# Reviewing a minibinder against a tryptophan repeat gene family protein

The binder covered a largely helical surface of a tryptophan repeat gene family protein, where exposed tyrosines lay alongside a run of acidic side chains. All structures and binding effects described here are model predictions, not experimental findings.

Target sequence (possibly one domain of the protein): MNIGYEKPMTENFIRKNQDEVDWNYISKYQKFSEDFIREFKNKVDWIYISAYQNLSEKFIREFQDKVDWYNISAYQNLSEKFIREFQDKVDWDNISIYQKLSEDFIREFQDNVDWDYISEHQTLSEVFIREFQDKLYNGIH

Starting binder, 66 residues: VPPPPTEPARELKRTLHRAAREGDDVAQPFLAYVSDPDNDHVLRRMPDDEARRLVAALEEKAARRR

Here is the predicted structure of the unmutated complex.
């Protein structure tokens, strides 16, 4: 069904052929509207949806028990307010690598973040580096 | 829904980051491979004993460089 060099299938075509399509393949390689994902919430591959689809925070909140929080933390653009709201669900390693964090947020979550990842991936002021030099020395220097 | 990577697999990824930073020429392409969402399954499905052996091998190689 999905042979290389095929163009993307329309949502209407997928709907008509829903029992025959490879839901893992199309979840990985096709972009869907949030309404389409909601319609097929029990057929899509949520690991691929969480990695490859651009999801609003409202949609992620709606499907918080279906999304893959490891991939959400790595590949979706999350506000600090949203991360704080879901601090017990997010993957703090991926947050430390992939999300842009303010120094105040890092200070607030200093026991959750990975300090090697923070030192490598975040922009830090000299004042902050001196304040946290004991945590940062393992990764930077 | 497959589970997220186990703690041994997470430690492997952290070890790959350190080794790649130190110039390990095997660690850098392996880190790129496991960080690609196309290869999401690799760390999720890695047996814990394999992850621990890979960490030990990377750490032993790092120790010989020093």
């Amino acid at each position: 069904m999905n042979i290389g060099y095929e163009k993307p299938m329309t949502e209407n075509f997928i709907r008509k052929n829903q029992d025959e399509v490879d839901w893992n393949y199309i979840s990985k390689y096709q972009k869907f509207s949030e309404d389409f994902i909601r319609e097929f919430k029990n057929k899509v591959d949520w690991i691929y949806i969480s990695a490859y689809q651009n999801l609003s925070e409202k949609f992620i909140r709606e499907f918080q028990d279906k999304v893959d929080w490891y991939n959400i933390s790595a590949y979706q653009n999350l506000s600090e307010k949203f991360i704080r709201e879901f601090q017990d669900k997010v993957d703090w390693d991926n947050i430390s690598i992939y999300q842009k964090l303010s120094e105040d947020f890092i200070r607030e979550f200093q026991d959750n973040v990975d300090w090697d990842y923070i030192s490598e991936h975040q922009t830090l002021s000299e004042v902050f580096i001196r304040e946290f030099q004991d945590k940062l020395y393992n990764g930077i220097h | 829904v497959p589970p997220p990577p186990t703690e041994p697999a997470r430690e492997l990824k952290r070890t790959l980051h350190r080794a790649a930073r130190e110039g390990d020429d095997v660690a850098q392409p392996f880190l790129a491979y496991v960080s690609d969402p196309d290869n999401d399954h690799v760390l999720r499905r890695m047996p814990d004993d394999e992850a621990r052996r890979l960490v030990a091998a990377l750490e032993e190689k790092a120790a010989r460089r020093r």

At the start, the binder's N-terminal prolines rested on target I47 and Y70. Its first helix paired R10, R14, R18 and R21 with target D91, D93, D114, D116 and E120, and laid H17 against target Y117. Further along, binder S35, P37 and D38 met target Y75, Y52 and K28, while R44 in the third helix reached target I47, D68 and N71. Each mutant was made from the running best and compared with it.

## 1. P2->K

Our model suggested that P2->K did not appreciably affect recognition of the target. In the binder's N-terminal loop, lysine lay against target I47 as proline had, presumably using the hydrocarbon part of its side chain. Binder P4 lost its contact with target Y70 at no evident cost. The starting design remained the running best.

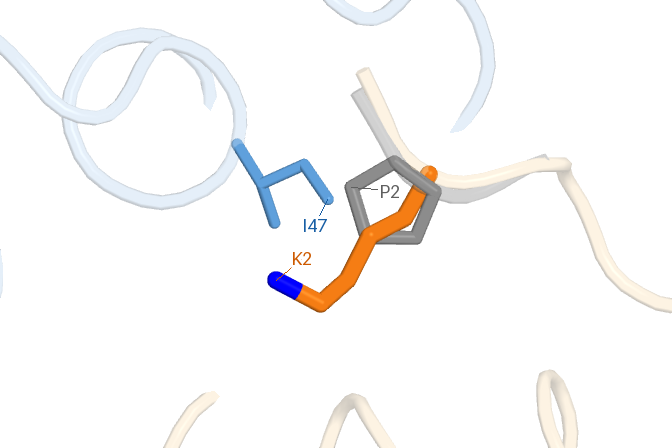
P2->K beside target I47, with the old side chain in gray, the new one in orange and target residues in blue. The close-ups each come from a single predicted structure, whose polar contacts are dashed; a bond that most other predictions lack is treated as absent in the text.

## 2. R10->Y + R21->H

With R10->Y + R21->H introduced, predicted affinity fell sharply, and the mutant could not be placed reliably on the target. Both positions are in the first helix, where R10 had leaned on target Y70 and paired with D91, and R21 had paired with target E120. Tyrosine is uncharged and histidine mostly so, making the loss of two salt bridges a plausible cause, though neither mutation was tested alone. Both were dropped.

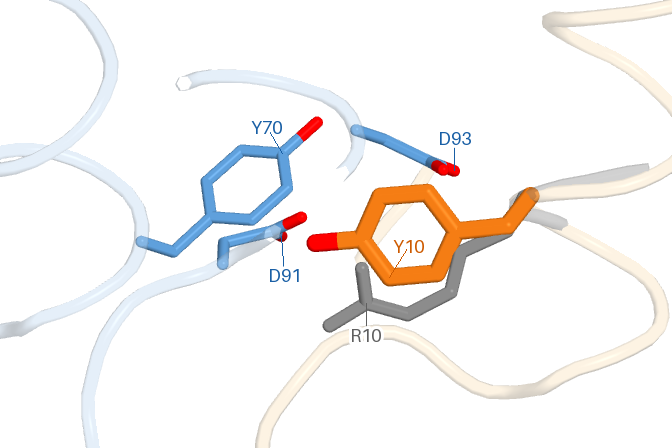
R10->Y, laid onto the earlier design's pose, with target Y70, D91 and D93.

## 3. D40->Q

The D40->Q mutation boosted predicted affinity. Aspartate, in the third helix, had only grazed target I47 and N71, whereas the longer glutamine formed a hydrogen bond to N71. Binder R18 also settled against target D116. The added reach probably helped, as may the removal of a negative charge near an acidic surface. This mutant became the running best.

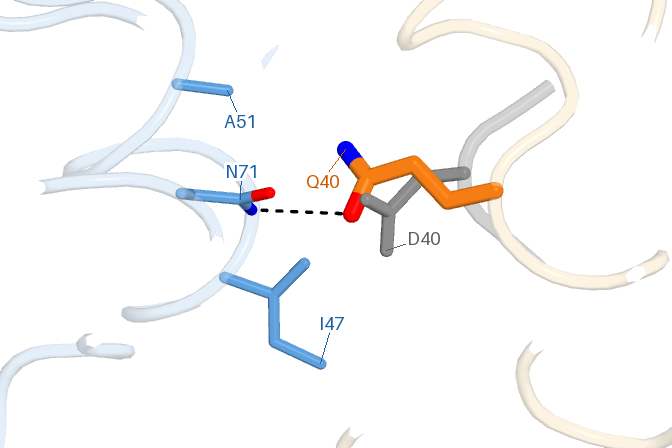
D40->Q with target I47, A51 and N71.

## 4. P5->W + R44->I

Our model suggested that P5->W + R44->I severely hindered recognition, leaving no trustworthy bound arrangement. Loop residue P5 had rested on target Y70. R44, in the third helix, had touched target I47, formed a salt bridge with D68 and hydrogen-bonded to N71. Isoleucine can make neither polar interaction, and tryptophan is much bulkier than proline, so either could have been responsible. The pair was discarded.

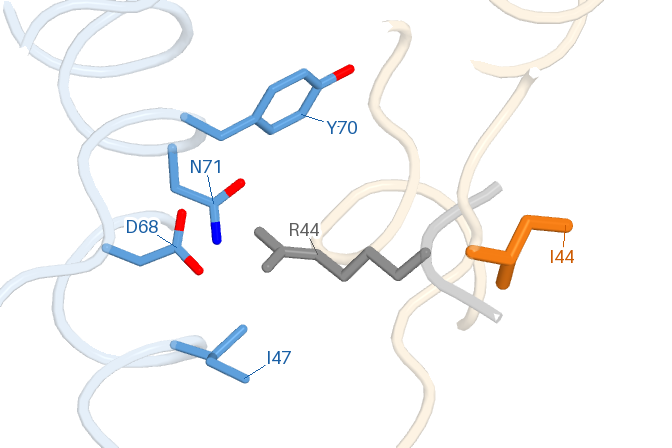
R44->I with target I47, D68, Y70 and N71.

## 5. R10->E + Q40->R

With R10->E + Q40->R introduced, modelled affinity dropped steeply and the binding mode became uncertain. Glutamate put a negative charge where binder R10 had paired with target D91, while arginine replaced the glutamine bonded to target N71. Repulsion from D91 was an appealing explanation, and this was another failure involving R10, but a contribution from position 40 could not be excluded. Neither mutation was kept.

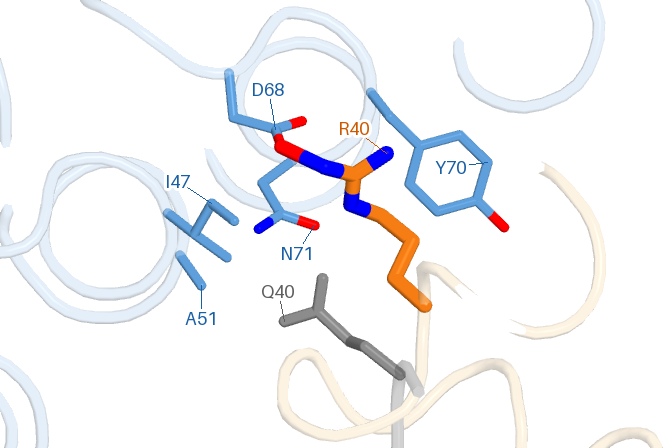
Q40->R with target I47, A51, D68, Y70 and N71.

## 6. K13->P

The K13->P mutation badly compromised predicted affinity, and no dependable complex emerged. Lysine had only brushed target Y70, N94, Y98 and Y117, so lost contacts hardly explained the result. Proline lacks the backbone amide hydrogen that a helix needs, and it probably distorted the first helix, which carried the row of arginines. Lysine stayed.

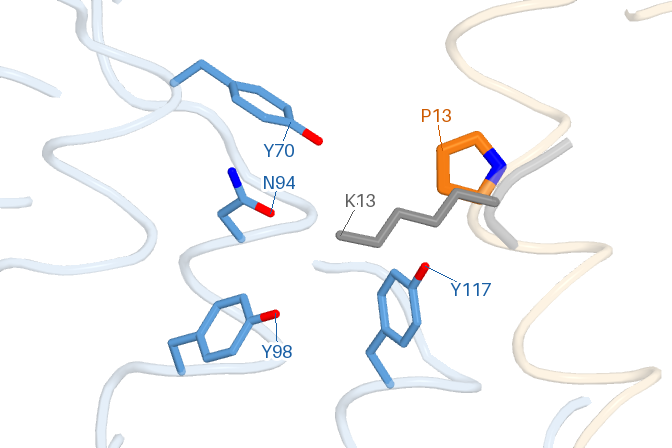
K13->P, laid onto the earlier design's pose, with target Y70, N94, Y98 and Y117.

## 7. R45->L

Our model suggested that R45->L left recognition essentially unchanged. Although this third-helix position is next to binder R44, neither arginine nor leucine made a lasting contact with the target. A positive charge that had no target partner appeared dispensable. The running best was retained.

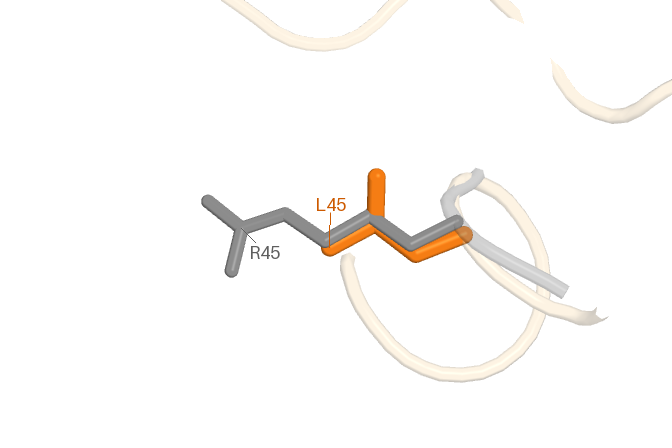
R45->L, with no target residue close enough to be drawn.

## 8. R21->K

With R21->K introduced, computed affinity held steady. The first-helix salt bridge to target E120 gave way to glancing contacts with S119, E120 and I140, while binder H17 came to rest against E120. The bridge therefore seemed nonessential, at least with the positive charge preserved. The mutation was not carried forward.

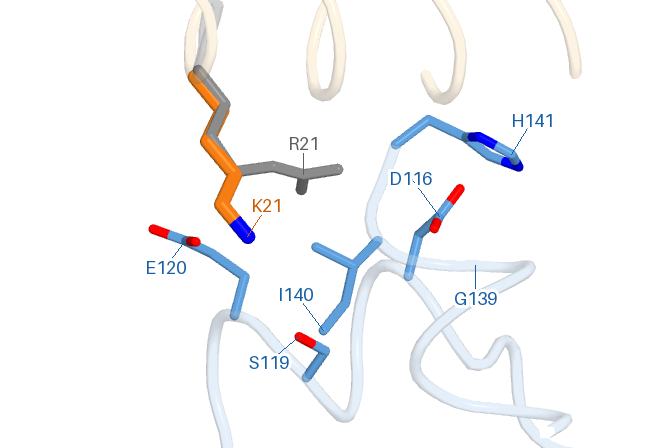
R21->K with nearby target residues, including D116, S119, E120 and I140.

## 9. R14->Y

The R14->Y mutation greatly weakened predicted affinity and left the binder without a credible placement. From the first helix, R14 had bridged target D93 and D114 while lying against Y117. Tyrosine could in principle keep an aromatic contact, but it has no positive charge for the two aspartates. This single change pointed to R14 as an anchor, and arginine was kept.

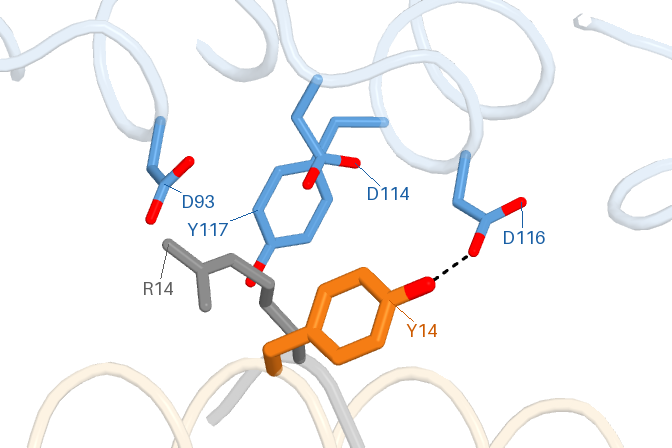
R14->Y with target D93, D114, D116 and Y117.

## 10. Q40->L

Our model suggested that Q40->L hindered recognition. Leucine gave up the hydrogen bond to target N71 and lay against Y48 instead, and binder P37 gained a backbone hydrogen bond to target Y52. These contacts apparently did not make up for the loss. Having outperformed both aspartate and leucine, glutamine stayed, probably suited to this site by being long, neutral and polar.

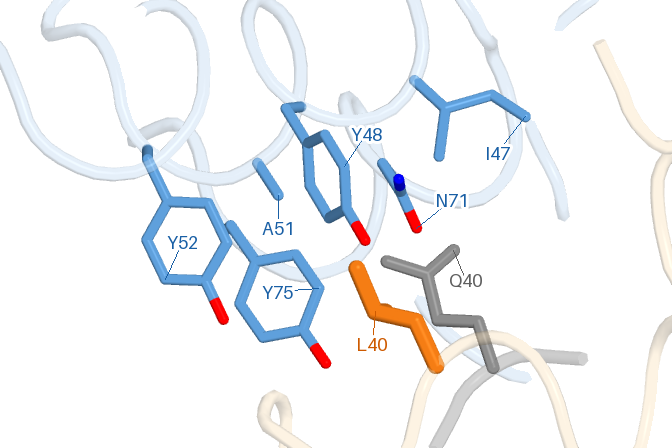
Q40->L with target I47, Y48, A51, Y52, N71 and Y75.

## 11. V1->M + R45->G

With V1->M + R45->G introduced, predicted affinity barely moved. Methionine at the N-terminus reached target I47, where valine had made no persistent contact. Position 45 stayed clear of the target, and binder R18 no longer pressed against target D116. The extra hydrophobic contact brought no net benefit, although glycine's poor helix propensity could have masked one. Neither mutation was adopted.

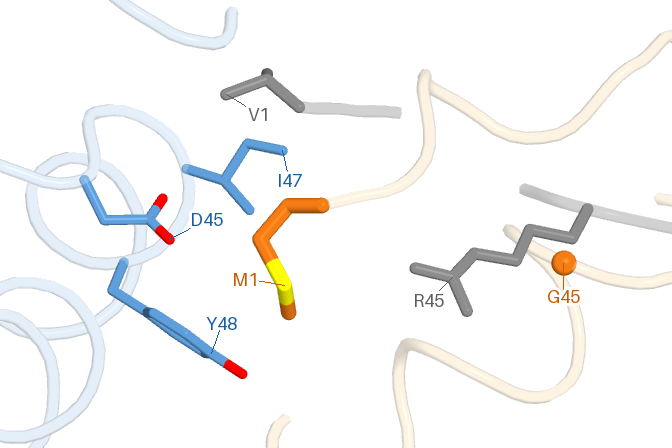
V1->M + R45->G, with target D45, I47 and Y48 drawn.

## 12. V34->I + L43->Y

The V34->I + L43->Y pair raised predicted affinity. Position 34, in the second helix, had no stable target contact before or after. In the third helix, tyrosine reached target Y70, which leucine had not engaged. Binder V1 also gained contact with target D68, and P37 with Y48 and A51, while binder D38 lost its hydrogen bonds to Y52 and R18 eased away from D116.

The new aromatic contact was the most direct explanation, but I34 could have helped through the binder's own packing. Both mutations entered the running best.

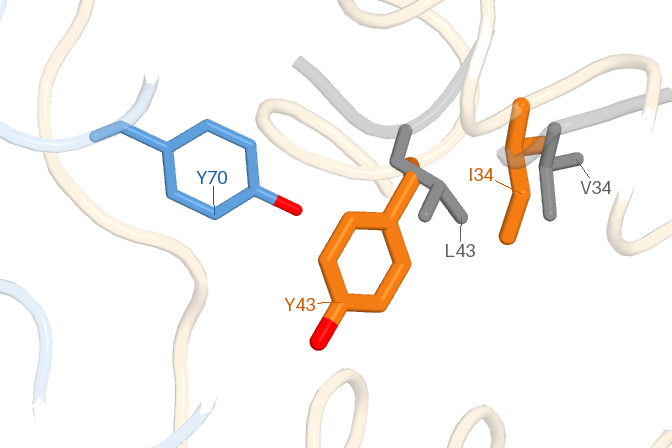
V34->I + L43->Y, with target Y70 drawn.

## 13. R14->Q

Our model suggested that R14->Q impaired recognition. Glutamine made a hydrogen bond to target D114 but lost the salt bridges to D93 and D114 and the packing against D114 and Y117. Binder R10 also lost its bridge to target D91. The penalty was milder than for tyrosine on the earlier design, yet both results suggested that a neutral side chain could not replace this arginine. R14 was retained.

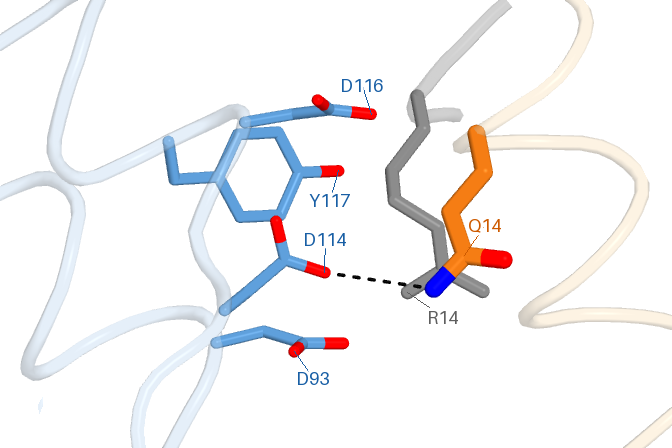
R14->Q with target D93, D114, D116 and Y117.

## 14. P5->E

With P5->E introduced, predicted affinity fell heavily. Glutamate still lay on target Y70, but it brought a negative charge close to D91. Binder Y43 lost contact with Y70, V1 left D68, and the bridge from R18 to D116 disappeared. New contacts from binder P2 to target D68 and from K13 to N94 did not compensate.

Charge repulsion probably contributed. Since the mutant carrying W5 had also fared badly, proline's compact, rigid ring may have mattered too. Proline stayed.

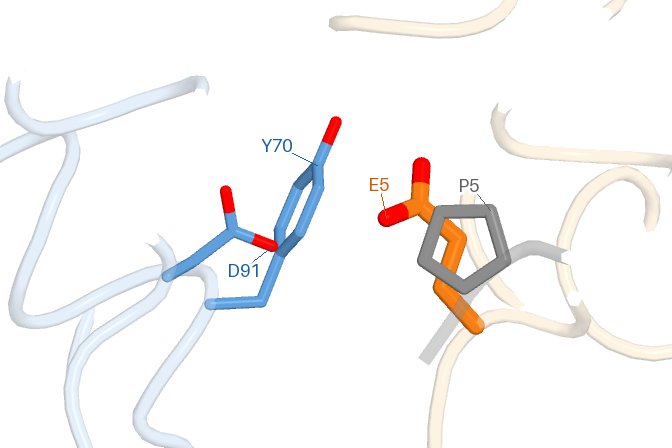
P5->E with target Y70 and D91.

## 15. K13->R

The K13->R mutation improved predicted affinity. By this stage, lysine in the first helix was hydrogen-bonded to target Y70, and arginine bonded to N94 instead. Unlike proline, arginine suits a helix, and its long side chain with several donors may have fitted this polar site better than lysine. The exchange of one bond for another did not by itself explain the gain. This mutant became the running best.

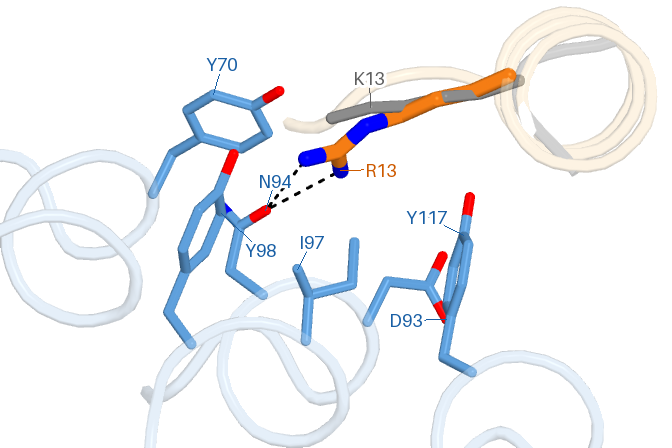
K13->R with target Y70, D93, N94, I97, Y98 and Y117.

## 16. P2->L

Our model suggested that P2->L enhanced recognition. Leucine lay against target I47, as proline and lysine had, so the identity of the partner did not account for the difference. A branched, nonpolar side chain may have matched the isoleucine surface better than either. The mutation was carried forward.

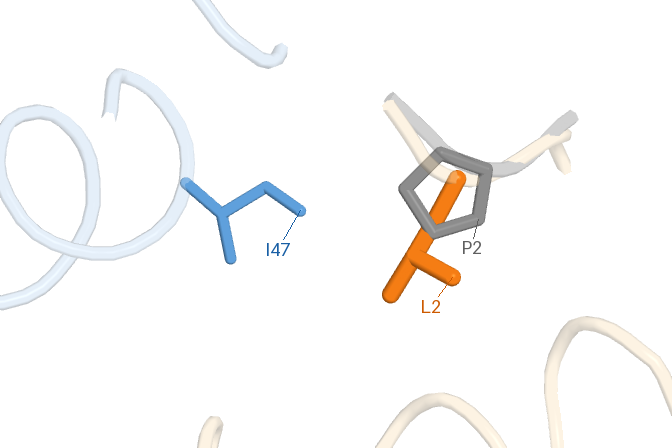
P2->L beside target I47.

## The best design and what the predictions favor

The best design carried P2->L + K13->R + V34->I + D40->Q + L43->Y. It was predicted to bind far better than the start, and its interface was modelled with confidence.

Final binder: VLPPPTEPARELRRTLHRAAREGDDVAQPFLAYISDPDNQHVYRRMPDDEARRLVAALEEKAARRR

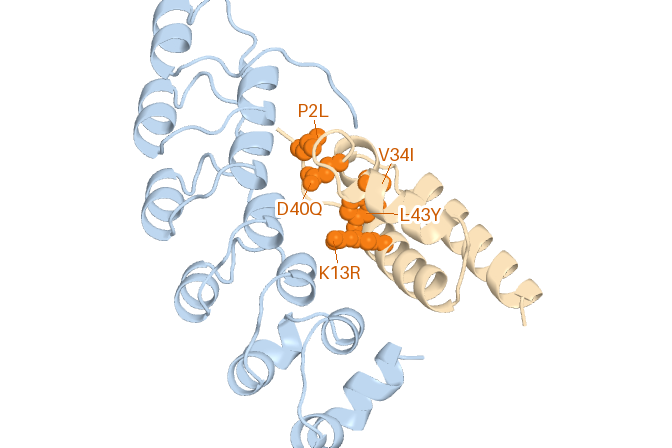
The whole final complex, with the target in pale blue, the binder in pale orange and side chains that differ from the start as orange spheres.

The predictions favor an intact first helix presenting arginines to the target's acidic patch. The evidence was strongest for binder R14, spanning target D93 and D114 beside Y117. Binder R10, paired with D91 and D93, also looked important, though it was only changed in double mutants. Arginine was preferred at binder position 13, facing N94, while position 21 tolerated lysine.

On the neighboring surface, the predictions favor leucine at binder position 2 against target I47, proline at 5 against Y70, and glutamine at 40 for N71. Binder Y43 added packing on Y70, with its benefit seen only alongside I34. Binder R44 paired with D68 and was never changed alone. Binder H17, R18, S35, P37 and D38 contacted target Y117, D116, Y75, Y52 and K28 respectively, but went untested. Position 45 appeared permissive.

The predictions argue against neutralizing binder R14, placing an acidic side chain near target D91, putting proline within the first helix, or trading the hydrogen bond at binder position 40 for a purely hydrophobic contact.